# Shaping an antibody against CyaY

A leucine lies exposed on a helix of CyaY, an iron-sulfur cluster assembly protein from Buchnera aphidicola subsp. Baizongia pistaciae, with a lysine on one side and acidic residues on the other. The binder for this site is an antibody Fv. Every complex described here is a computer model, so all outcomes are predictions rather than measurements.

Target: MKKNNSNPLKINEYHTLVNKLFLLIEENIDKNQEKCDIDCELHHNMLIINLNNTNQVIINKQESLKQIWLATKKNGYHFEYINKQWICNRTKKDFWNVLQESCVYQTNKCIQFLKNIY

Starting design: VH: QVQLVQSGAEVKKPGSSVKVSCKASGYTSKLSGISWVRQAPGQGLEWIGGIVGYFDTTNYNAKFQGRVTITVDKSTTTAYMELSSLRSEDTAVYFCARARIFGRGYVFLVWGQGTTVTVSS VL: DIQMTQSPSSLSASVGDRVTITCKASQSISNYLAWYQQKPGKAPKFLIYAASTRVSGVPDRFSGSGSGTDFTLTISSLQPEDFATYFCQQNFSSSPTFGQGTKLEIK

This is the structural model for those sequences.
Amino acid sequence: MKKNNSNPLKINEYHTLVNKLFLLIEENIDKNQEKCDIDCELHHNMLIINLNNTNQVIINKQESLKQIWLATKKNGYHFEYINKQWICNRTKKDFWNVLQESCVYQTNKCIQFLKNIY
Amino acid sequence: QVQLVQSGAEVKKPGSSVKVSCKASGYTSKLSGISWVRQAPGQGLEWIGGIVGYFDTTNYNAKFQGRVTITVDKSTTTAYMELSSLRSEDTAVYFCARARIFGRGYVFLVWGQGTTVTVSS
Amino acid sequence: DIQMTQSPSSLSASVGDRVTITCKASQSISNYLAWYQQKPGKAPKFLIYAASTRVSGVPDRFSGSGSGTDFTLTISSLQPEDFATYFCQQNFSSSPTFGQGTKLEIK
Repeated sequence: MKKNNSNPLKINEYHTLVNKLFLLIEENIDKNQEKCDIDCELHHNMLIINLNNTNQVIINKQESLKQIWLATKKNGYHFEYINKQWICNRTKKDFWNVLQESCVYQTNKCIQFLKNIY
Repeated sequence: QVQLVQSGAEVKKPGSSVKVSCKASGYTSKLSGISWVRQAPGQGLEWIGGIVGYFDTTNYNAKFQGRVTITVDKSTTTAYMELSSLRSEDTAVYFCARARIFGRGYVFLVWGQGTTVTVSS
Repeated sequence: DIQMTQSPSSLSASVGDRVTITCKASQSISNYLAWYQQKPGKAPKFLIYAASTRVSGVPDRFSGSGSGTDFTLTISSLQPEDFATYFCQQNFSSSPTFGQGTKLEIK
């Protein structure tokens, strides 16, 4: 994986952005828990999204790289903060699009993530 | 929208206990992250304690440790705060609020309407 | 515990005025500072977090700034619905504490 040299974040800015991102993910999941078999658990640097008790999406802070990592059984994605968006350095996809794609099939199209829900 | 609806006003004598309820409705019915905050007449806000994380772990302000119990009834989506050994200085409006972890602490997103507890002899 | 001190305790202002409310922490809290608005007889309302980030739906006239120990809430052009009491709250530690509040009254 190539290092992204265009990420000028200070460590405190990184933490603030990640805290905001995690807050929004948790609120999206809470909004959908009455309809969908989805929940999440926050463990220090890791947010675990449980889908139908058998599938997980794991979102990790990667502090030393100032990245967010998203992992499924099949795929892994590494996001850098570029132009006020979390962008995957391999696929160039936006974090919210990848999160949506990773969750929607497993919830029978039940969940829709909204980046500005709150 | 998430709404938190609290039980009605209470008048109590010193030495007694009060139990305030907080029922959640809307899309966040799991009651994760419910905290309790009080406001004495004409004064500021004071955090009492809350249920933190997704494992129903409670955390209390040391000032109230030993006098307060916070519980959740998941079947009715209702949180409870019970404060014992009441004193006149416990006279306050008691709010429940949905708390989320932000950094190492909490932010309080949605608040109940408040429950007035008056302690007088 | 981290003490939060607001100033002024109260102030009077007119519609259209620019007002500034300050909040000082007893130790550095980085940018882990939230602001709440409370109207009489109502619950507090979540207004700003991370010192400067507006909650969705909060008007642009509200702005927050500061880092470390000194923080400011500014309302650039007061509206009638802005007359309320404002509280800061640190979320740097697992034991949250609030400022004593600033009451903003109509002149």

Binder residues carry HC (heavy chain) or LC (light chain), and unprefixed residues are the target's. Numbering is sequential along each chain. Each variant is built from and compared with the running best, initially the starting design.

## What follows from HC S to K at position 29, R to H at 100 and L to W at 109, with LC Y to W at 49?

The combination is computed to be unfavorable. Beforehand, HC R100 in CDR-H3 forms salt bridges with E26, E27 and D30, while HC L109 and framework LC Y49 rest against L23. The variant cannot be placed reliably, but a shorter, mostly neutral histidine probably serves the acids poorly.

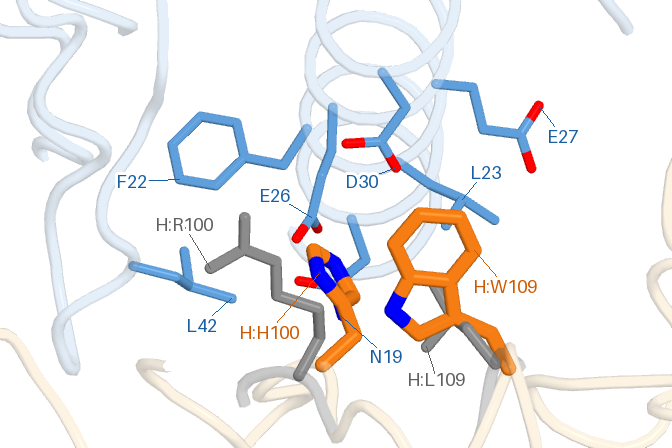
HC R to H at position 100 and L to W at 109 near L23, E26, E27 and D30, with old side chains gray, new ones orange and target residues blue. These views use one predicted model apiece and draw its polar contacts as dashes; only those that persist from model to model count as bonds in the text.

## How does HC L to T at position 109 fare with LC N to S at 31 and S to D at 52?

This variant is computed to be favorable and becomes the running best. LC D52 in CDR-L2 gains a salt bridge to K20, HC F102 reaches L23, and the HC G103 backbone hydrogen-bonds to N19. These gains may outweigh the looser fit of HC T109 against L23 and E27, and the bond to T16 lost at LC position 31.

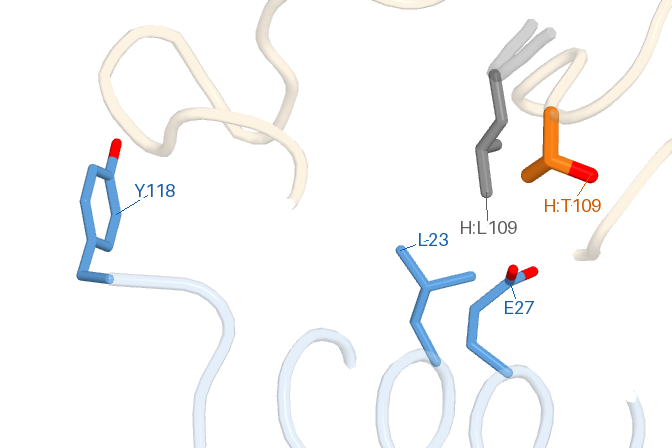
HC L to T at position 109 beside L23, E27 and Y118.

## What about HC G to K at position 26, with LC Y to A at 49, R to D at 54 and S to F at 56?

Together they are computed to be unfavorable. LC F56 in CDR-L2 spreads over L23, E27, I117 and Y118, and HC K26 meets E34. However, LC A49 hardly reaches L23 and HC I101 leaves L42, losses of nonpolar contact that may cost more.

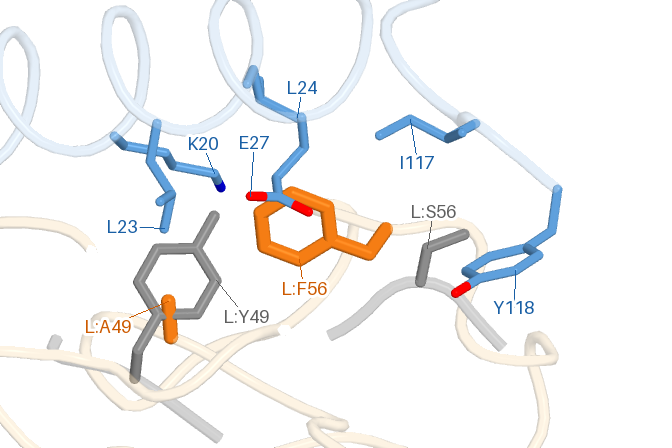
LC S to F at position 56 and Y to A at 49 near L23, I117 and Y118.

## What comes of HC G to P at position 53, with LC S to N at 30 and T to S at 53?

The computed effect is neutral, so the running best stays. LC S53 keeps a hydroxyl and the hydrogen bond to K20. LC N30 only grazes N12, and HC position 53 remains out of steady contact.

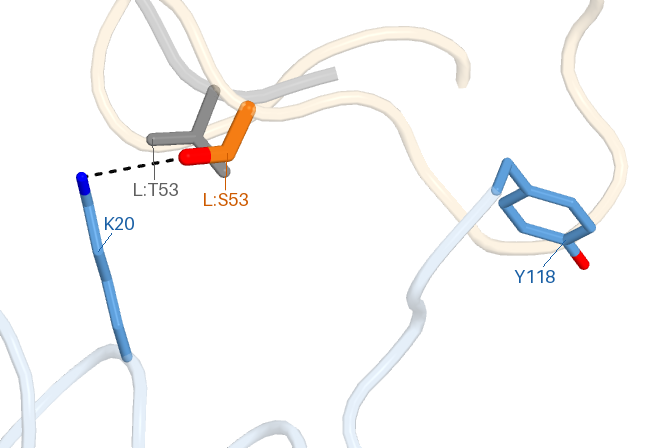
LC T to S at position 53 with K20 and Y118.

## How does HC R to D at position 104 do with LC F to Y at 92 and S to N at 94?

The prediction hardly moves. None of these CDR3 positions steadily touches the target, before or after. The salt bridge from LC D52 to K20 disappears as HC Y27 gains bonds to E34, suggesting that the bridge is replaceable.

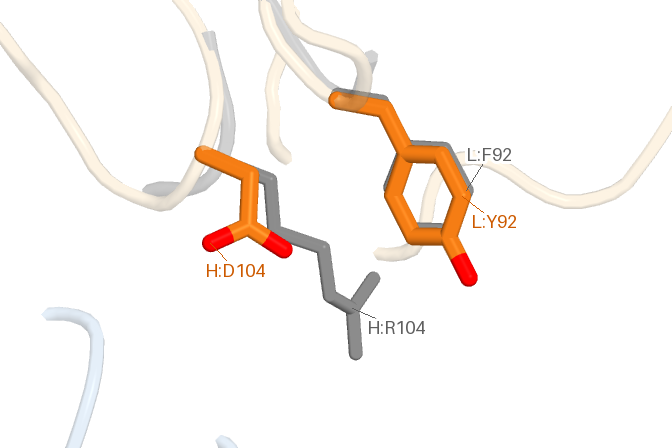
HC R to D at position 104 and LC F to Y at 92, with no target residue nearby.

## What happens with HC L to A at position 31 and I to L at 101, plus LC S to N at 30?

These mutations are computed to be neutral. In CDR-H3, HC L101 lies against L42 as the isoleucine does, consistent with their similar size and greasiness. The other two positions make little or no contact.

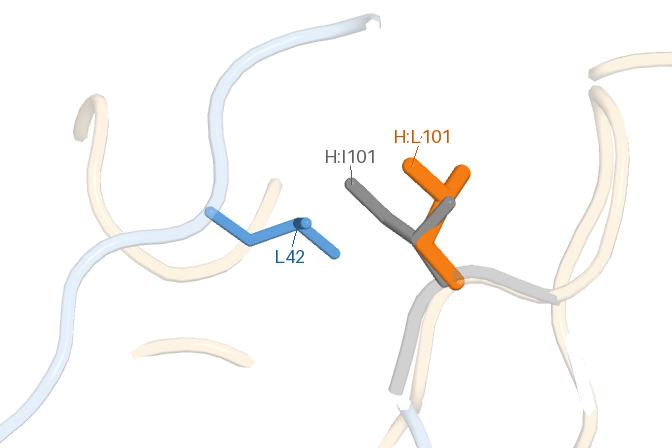
HC I to L at position 101 beside L42.

## What results from HC Y to N at position 54 and F to W at 102, with LC Y to M at 49?

The result is computed to be unfavorable. HC W102 trades K20 and L23 for F22 and L42, HC N54 replaces ring packing against E41 and H43 with a hydrogen bond to E41, and LC M49 still meets L23. The binder shifts, and HC R100 loses L23 and its bridge to E27, a plausible source of the decline.

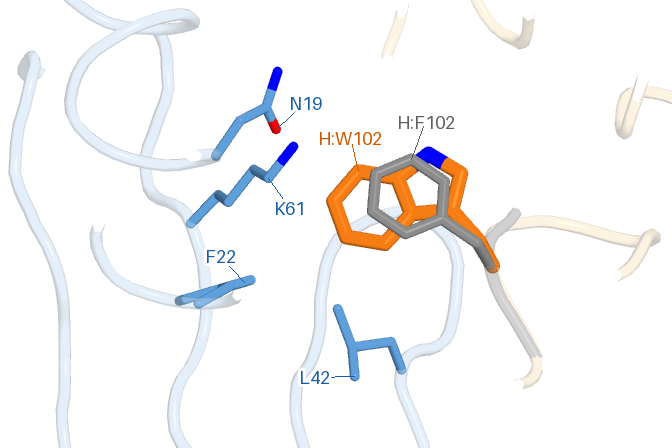
HC F to W at position 102 among N19, F22 and L42.

## How do HC G to Y at position 26 and S to Q at 29 fare with LC S to E at 56?

They are computed to make little difference. LC E56 adds a salt bridge to K31, and HC Y26 in CDR-H1 bonds to D30. Possibly offsetting this, HC position 29 loses its bond to Q33 and HC K30 its bridge to E41.

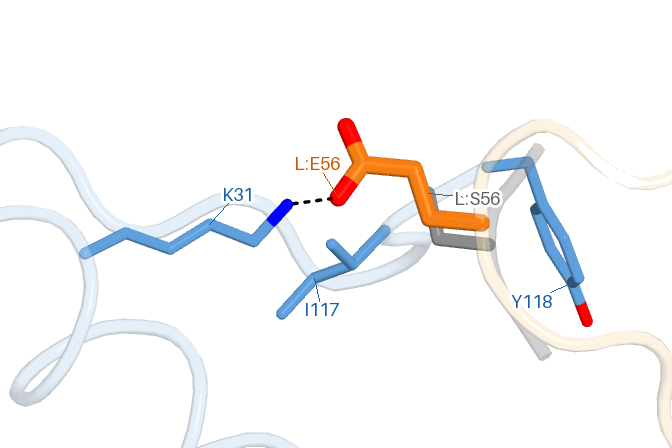
LC S to E at position 56 near K31, I117 and Y118.

## What about HC G to Y at position 26, R to H at 98, F to N at 102 and T to K at 109?

This set is computed to be neutral, although the binder sits differently. HC K109 takes over the D30 salt bridge lost at HC position 98, perhaps compensating. HC N102 gives up the ring's contacts with N19, K20 and L23, while HC Y26 leans on Q33.

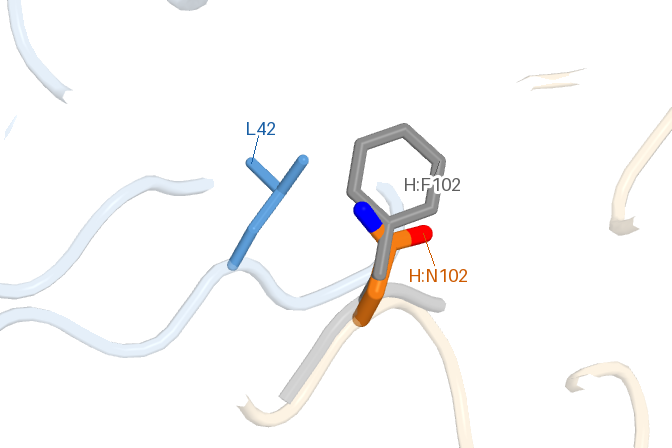
HC F to N at position 102 near L42.

## What follows from HC F to L at position 55 and R to D at 104, with LC S to N at 30?

The variant is computed to be slightly favorable, and all three mutations carry forward. Neither HC position has a steady partner before or after, and LC N30 in CDR-L1 merely brushes N12. The contacts do not explain the gain.

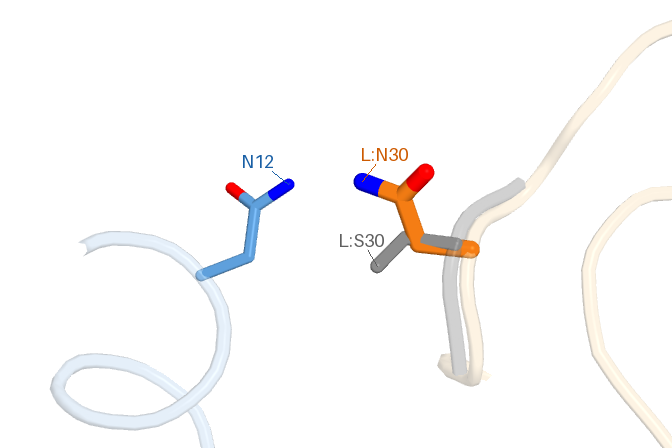
LC S to N at position 30 beside N12.

## What comes of HC Y to Q at position 106 and V to L at 107, with LC T to S at 53 and V to A at 55?

Computed to be favorable, this becomes the running best. HC L107 in CDR-H3 now just reaches L23, LC S53 preserves the bond to K20, and the other two lack steady contacts. Extra cover for L23 may help, though the evidence is thin.

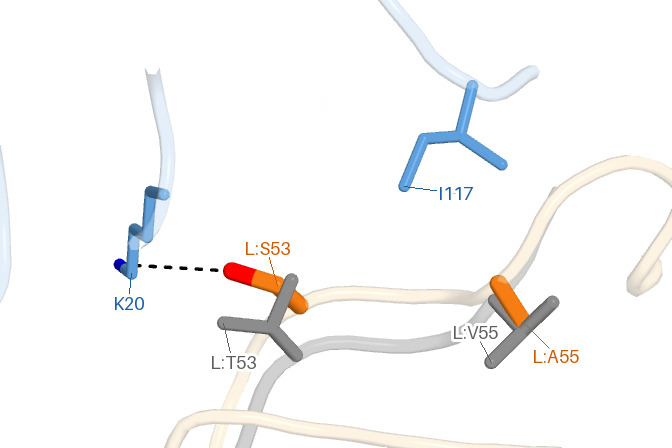
LC T to S at position 53 and V to A at 55 with K20 and I117.

## How does HC Y to R at position 27 fare with LC Y to M at 49, A to Y at 50 and R to F at 54?

The combination is computed to be strongly unfavorable, and no dependable placement emerges. The LC Y49 ring that covers L23 is gone, and tyrosine may be too bulky where LC A50 in CDR-L2 skims T16 and K20.

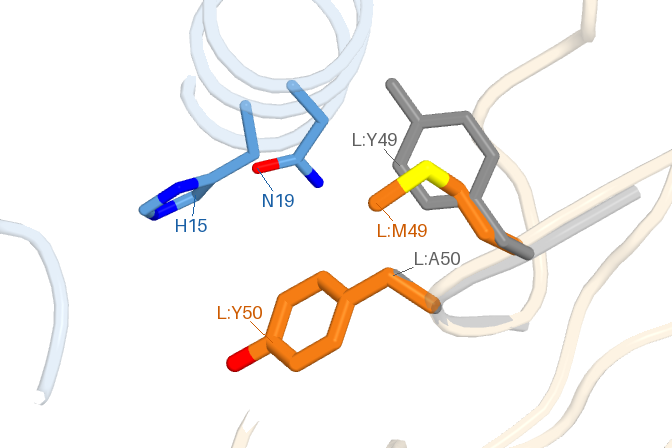
LC Y to M at position 49 and A to Y at 50 near H15 and N19.

## What happens with HC T to I at position 28, G to P at 53 and I to L at 101, plus LC S to L at 94?

These are computed to be strongly unfavorable. HC position 28 in CDR-H1 loses Q33 and E34, and HC position 101 loses L42. Since HC P53 and HC L101 each appear in neutral variants, suspicion falls on nonpolar HC I28 facing polar neighbors, or on the combination.

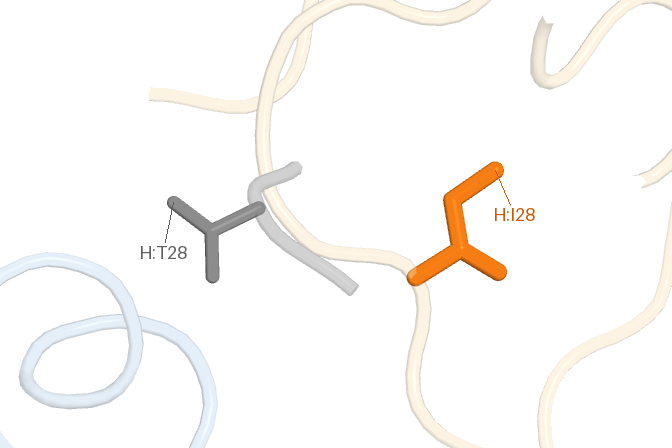
HC T to I at position 28, with no target residue close enough to show.

## What results from HC K to Y at position 30 and R to Y at 100, with LC S to Y at 53?

The three tyrosines are computed to be strongly unfavorable, leaving the binder's position uncertain. The old HC side chains pair with E41, E26, E27 and D30, and LC S53 bonds to K20. Uncharged rings cannot form salt bridges, which probably contributes.

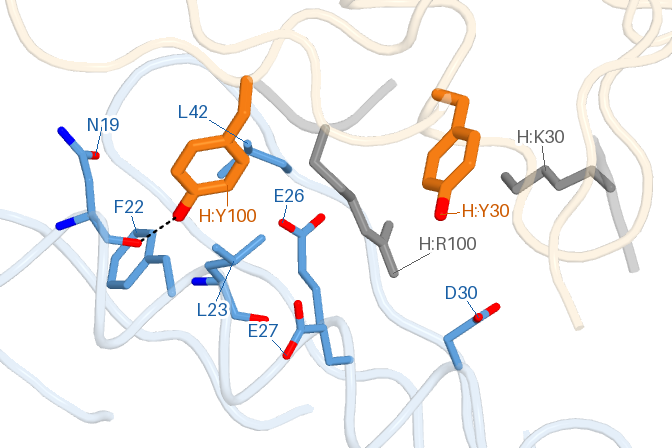
HC R to Y at position 100 and K to Y at 30 with L23, E26, E27 and D30.

## How do HC Y to E at position 54 and G to H at 103 fare with LC N to S at 30?

They are computed to be unfavorable. HC E54 in CDR-H2 still meets H43 and HC H103 keeps the backbone bond to N19, but LC Y32 loses its bond to N19 and LC S30 leaves N12. Glutamate may also sit poorly near acidic E41.

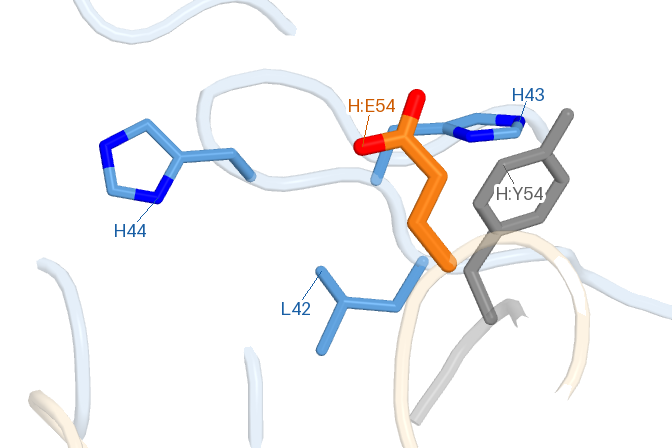
HC Y to E at position 54 beside L42, H43 and H44.

## What CyaY wants from a binder

The overall best carries HC L55, D104, Q106, L107 and T109, with LC N30, S31, D52, S53 and A55. It is computed to be far more favorable than the start, with moderate confidence in its interface.

Final design: VH: QVQLVQSGAEVKKPGSSVKVSCKASGYTSKLSGISWVRQAPGQGLEWIGGIVGYLDTTNYNAKFQGRVTITVDKSTTTAYMELSSLRSEDTAVYFCARARIFGDGQLFTVWGQGTTVTVSS VL: DIQMTQSPSSLSASVGDRVTITCKASQSINSYLAWYQQKPGKAPKFLIYAADSRASGVPDRFSGSGSGTDFTLTISSLQPEDFATYFCQQNFSSSPTFGQGTKLEIK

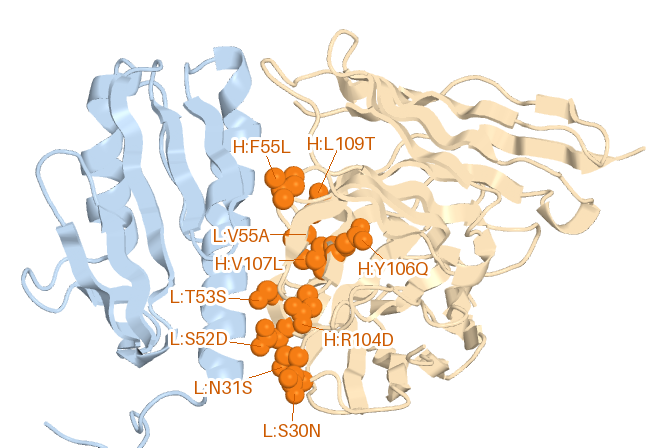
The final complex, with the target pale blue, the binder pale orange and mutated side chains as orange spheres.

Because mutations come in groups, lessons about single positions are inferences. The predictions favor arginine at HC position 100 facing E26, E27 and D30, supported by positive charges at HC positions 98 and 30. They favor nonpolar cover, with LC Y49 and HC F102 on L23, HC I101 on L42 and HC Y54 on H43. Short polar side chains, LC D52 and LC S53, suit K20, while LC Y32 and the HC G103 backbone bond to N19, and HC T28 rests against Q33 and E34.

Extra contacts alone do not ensure a predicted gain. Above all, the predictions discourage replacing HC R100, LC Y49 or HC Y54, since every variant that does so is computed to be unfavorable.